Client: A tyrosine at the end of a helix, just ahead of a histidine-proline loop, marks this site on the cytochrome b5 heme-binding domain of acyl-lipid (8-3)-desaturase from Physcomitrium patens.

The target is: LKKYTLEDVSRHNTPADCWLVIWGKVYDVTSWIPNHPGGSLIHVKAGQDSTQLFDSYHPLYVRKMLAKYCIGELV

The starting minibinder, of 77 residues, is: QSLSIEDLMIQQALKYVDIIAKKPEGISEEELRADVKFTIEVVVEKAKNPEFKRKALEKLKTKFPDIYEENKDIVNQ

Consultant: Every structure and outcome here is a prediction, with no measured affinity behind it. The starting design has no reliable placement on the target, so its contacts are unknown.

Client: What does K46M, in the binder's second helix, do?

Consultant: It is predicted to diminish binding. Methionine removes a positive charge, but neither version docks convincingly, so contacts cannot explain the loss.

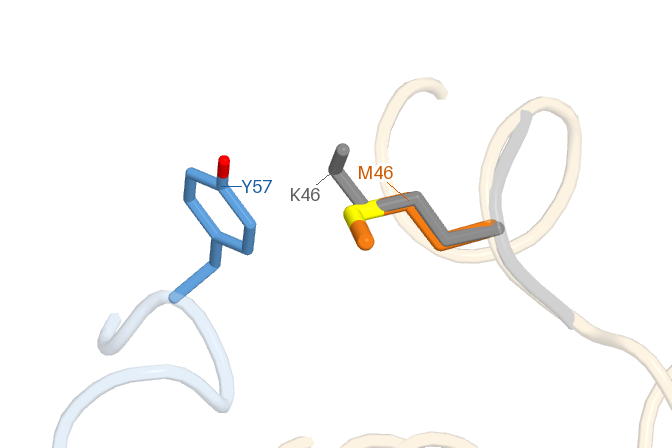
K46M near target Y57, with the old binder laid onto the new pose, the old side chain gray, the new orange and the target blue. Throughout, dashed lines are the polar contacts of just the one model drawn; the text goes by what most predictions agree on, which may be fewer bonds.

Client: And Y16I/F38G, one substitution in each of the first two helices?

Consultant: Computed binding stays about the same. Two aromatic rings go, but with placement still uncertain, that says little about their value in a formed interface. The start remains the running best.

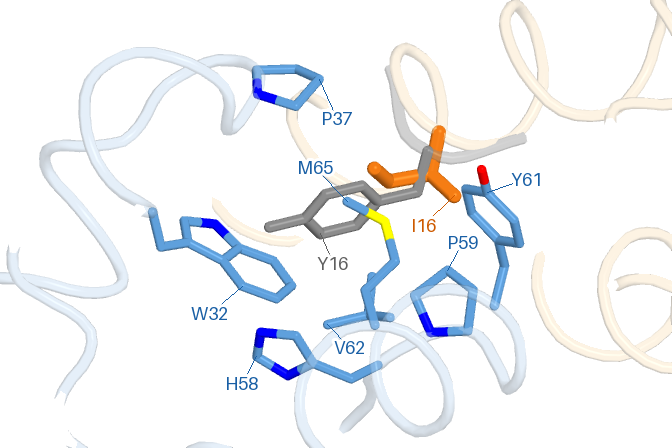
Y16I with target W32, H58, P59 and M65.

Client: How about E6N/D35W?

Consultant: That is a poorer predicted binder. Each helix loses an acid, and the second gains a bulky ring. No dependable pose emerges to show which matters.

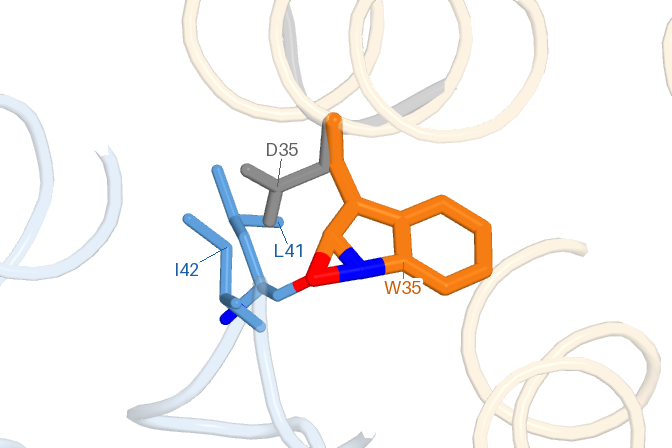
D35W near target L41 and I42, with the old binder laid onto the new pose.

Client: What happens with M9N/F38Y?

Consultant: Computed binding goes down. Both substitutions add polarity to hydrophobic positions, but the design still lacks a settled position, leaving the cause open.

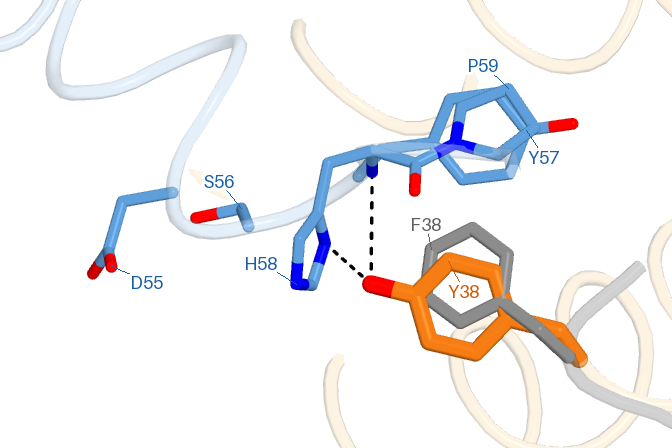
F38Y beside target residues D55 through P59.

Client: What about A13S/E45K?

Consultant: The modelled interface improves, and this becomes the running best. The binder now takes a defined pose, with S13 on its first helix hydrogen bonding to the backbone of target Y57, which alanine's side chain cannot do. K45, on the second helix, makes no consistent target contact. The serine is the more obvious explanation, though the paired charge reversal may contribute.

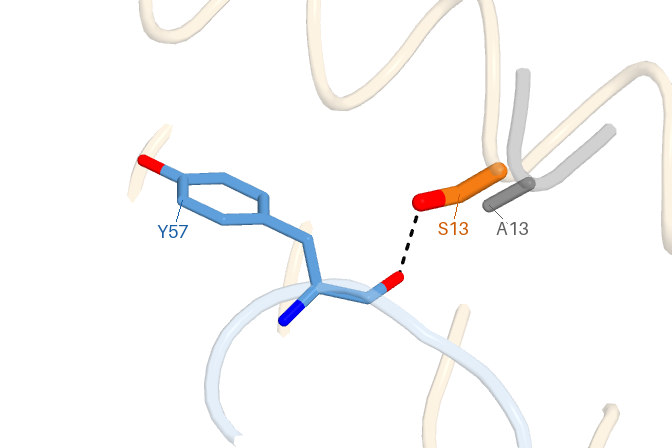
A13S beside target Y57.

Client: On that background, what does Q12E do?

Consultant: It is predicted to boost binding and is carried forward. On the first helix, Q12 rests against target G39 alone. E12 lies along target G38, G39, S40 and L41, hydrogen bonding to the backbone of the last two. They begin a helix, where free backbone NH groups typically welcome a negative charge, so the carboxylate probably caps it.

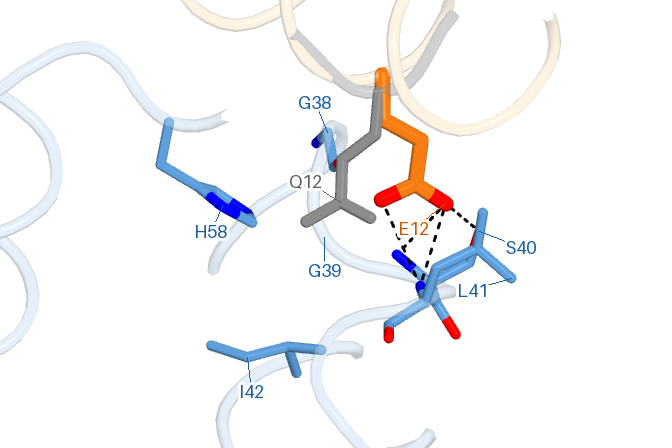
Q12E with target G38, G39, S40 and L41.

Client: How does L8S/S13L fare?

Consultant: It is far less likely to bind, by the model, and the defined pose is lost. Binder L8 only grazes target L41, whereas S13 bonds to the target's Y57 backbone. Leucine at 13 removes that hydroxyl and may crowd the backbone, although its effect cannot be separated from L8S.

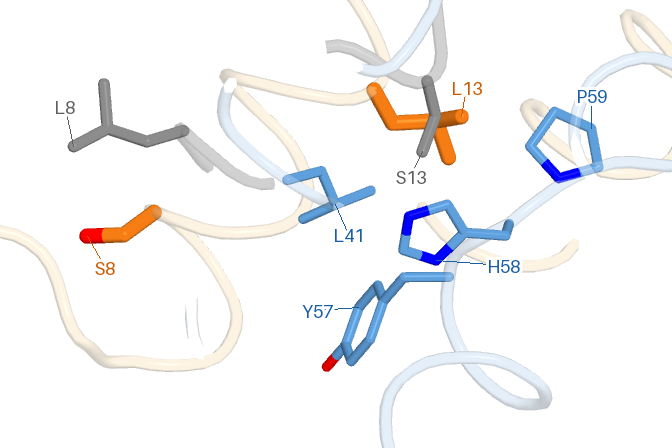
L8S/S13L with target L41, Y57, H58 and P59.

Client: And E29K, on the second helix?

Consultant: Computed binding goes down. Neither residue at 29 holds a contact with the target, yet the interface shifts. Binder E6, I19 and E25 pick up contacts with target Y57, P37 and Y61 respectively, while E12 loses its packing on target G39 and both backbone hydrogen bonds. Those losses may outweigh the gains, but how the charge reversal causes them is unclear.

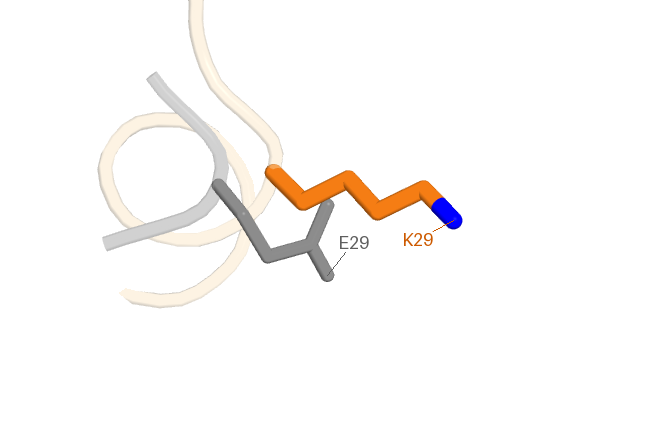
E29K, with no target residue close enough to draw.

Client: What comes of Y16M/D35E?

Consultant: The modelled interface deteriorates sharply, leaving no reliable pose. In the running best, binder Y16 hydrogen bonds to target W32 and nestles among W32, G39, H58, P59, V62 and M65. Binder D35 lies against target P59 and L60 and bonds to the backbone of L60 and Y61, at another helix start. Methionine lacks the ring and hydroxyl, while glutamate keeps the charge but may reach too far. Either could be responsible.

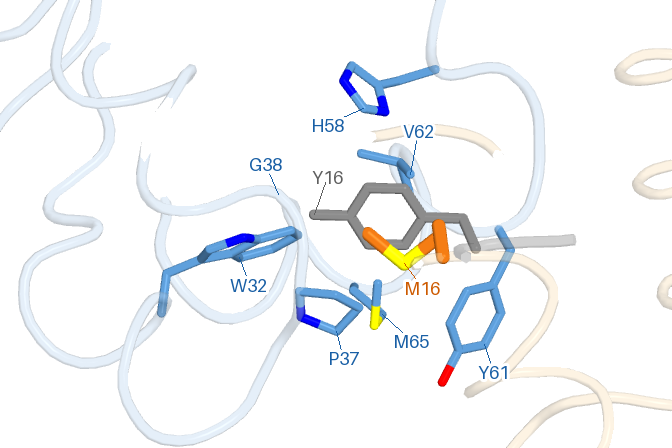
Y16M with target W32, H58, V62 and M65.

Client: What about E12N/K46N?

Consultant: This design is a poorer predicted binder. Shorter, neutral N12 touches only target G38, bonding to its backbone instead of those of S40 and L41. Binder position 46 meets target Y57 either way. Elsewhere, the changes include a new salt bridge from binder E25 to target K68 and a lost hydrogen bond from binder G26 to target K64. The result fits the capping idea without isolating it.

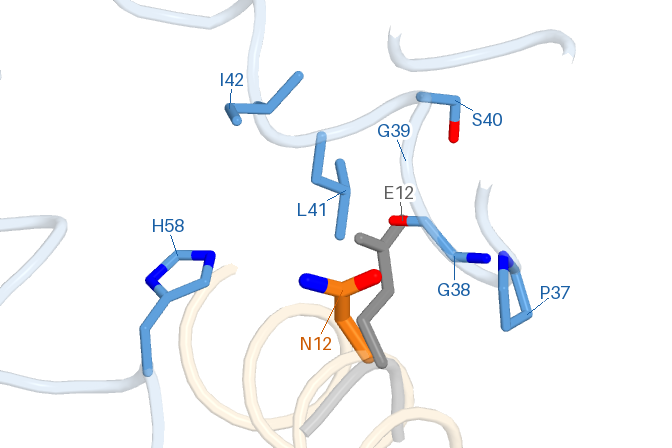
E12N with target G38, G39, S40 and L41.

Client: And V42Y by itself?

Consultant: It is predicted to diminish binding greatly. V42, on the binder's second helix, sits against target Y57, and with tyrosine there the binder no longer docks convincingly. The likely reason is that a space suited to compact valine cannot take a large ring.

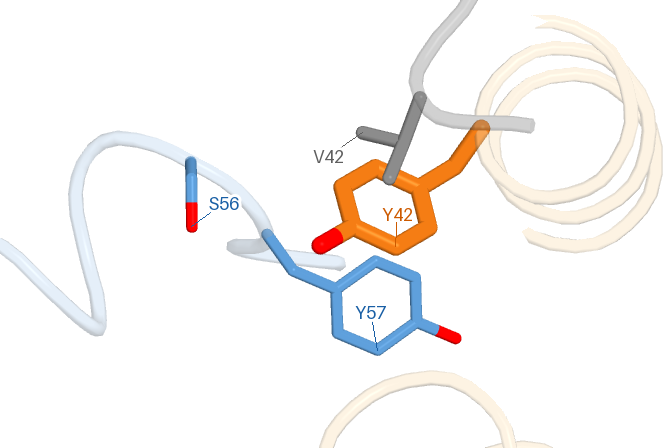
V42Y beside target S56 and Y57.

Client: What does E6M/D35Y do?

Consultant: Computed binding goes down steeply, and the placement becomes uncertain. Binder E6 only brushes target Y57, so suspicion falls on D35, whose bonds to the target's L60 and Y61 backbone a bulky, neutral tyrosine is unlikely to reproduce. Every design replacing D35 so far fares worse, though each carries another substitution.

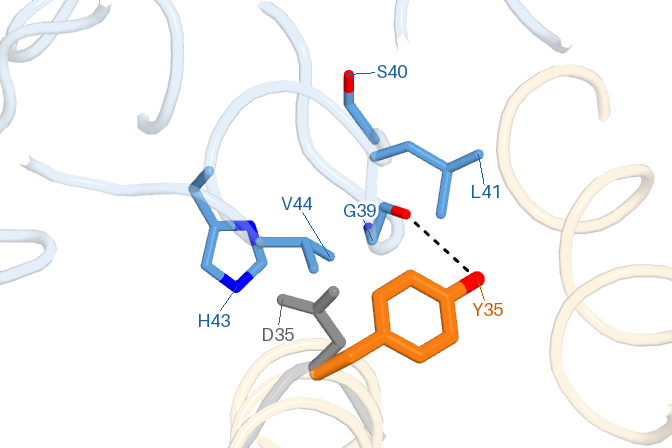
D35Y near target G39, S40, L41, H43 and V44, with the old binder laid onto the new pose.

Client: How about M9L/K15Y, both on the first helix?

Consultant: That is a better predicted binder and the new running best. L9 keeps methionine's hydrophobic partners, target L41, L53 and Y57. Where K15 meets only target G38, Y15 spreads over H36, G38 and G39, plausibly because glycines leave the backbone open to a flat ring. Binder E12 also gains packing against target H58, S13 a hydrogen bond to it, and E25 a backbone hydrogen bond to target Y61. Neither substitution can take sole credit.

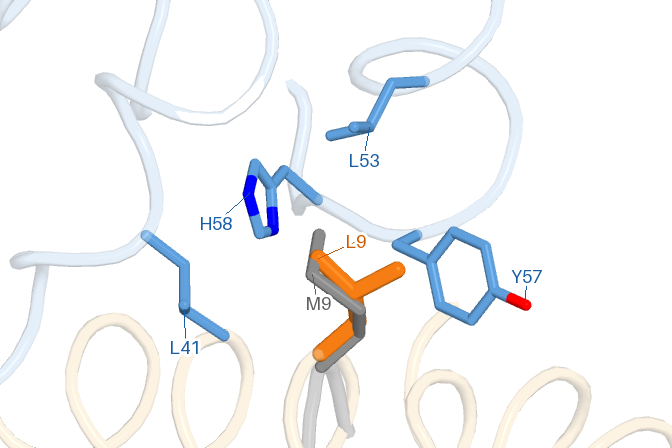
M9L with target L41, L53, Y57 and H58.

Client: And E6Y/V42Y on top of that?

Consultant: It is much less likely to bind, by the model. Binder E6 and V42 both lean on target Y57 in the running best, and with two tyrosines no trustworthy pose remains. Since V42Y alone causes a similar loss earlier, it probably suffices here, leaving the effect of E6Y unknown.

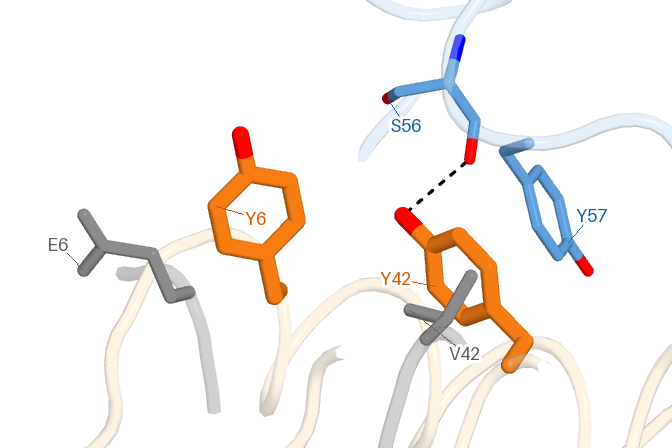
E6Y/V42Y beside target S56 and Y57.

Client: Which design comes out best overall?

Consultant: The one carrying M9L/Q12E/A13S/K15Y/E45K. It is a far better predicted binder than the start, with moderate confidence in its modelled interface.

Its sequence is: QSLSIEDLLIQESLYYVDIIAKKPEGISEEELRADVKFTIEVVVKKAKNPEFKRKALEKLKTKFPDIYEENKDIVNQ

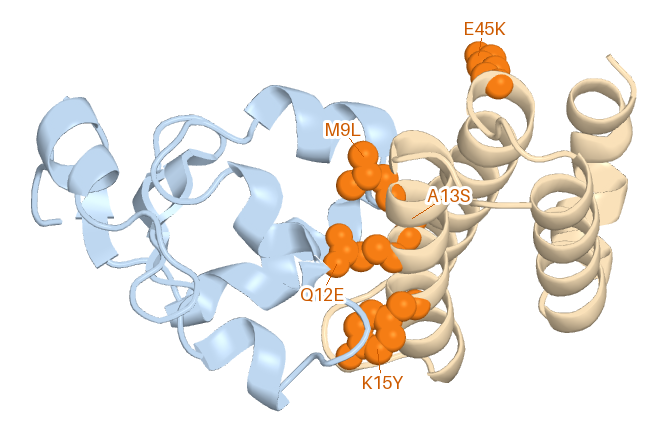
The whole complex, with the target pale blue, the binder pale orange and the M9L/Q12E/A13S/K15Y/E45K side chains as orange spheres.

Client: So what does this target want from a binder?

Consultant: The predictions favor acids facing two helix starts on the target: binder E12 at the L41 backbone, and binder D35 at the L60 and Y61 backbone. Between them, target Y57 is surrounded by binder E6, L9, I10, F38, V42 and K46, with an aliphatic side chain at 9 and a compact one at 42. A small hydroxyl at binder position 13 bonds to target Y57 and H58.

They also favor aromatic rings at binder positions 15, over the glycine loop, and 16, where tyrosine reaches target W32. At the edge, the binder's loop meets target Y61 and K64, and binder E31 forms a salt bridge with K64.

The clearest thing to avoid is a large ring at 42. Paired substitutions also argue against bulk at 13, a shorter neutral residue at 12, and replacing Y16 or D35, even with glutamate at 35. Finally, E29K cautions that reversing a charge outside the contact surface can still diminish predicted binding.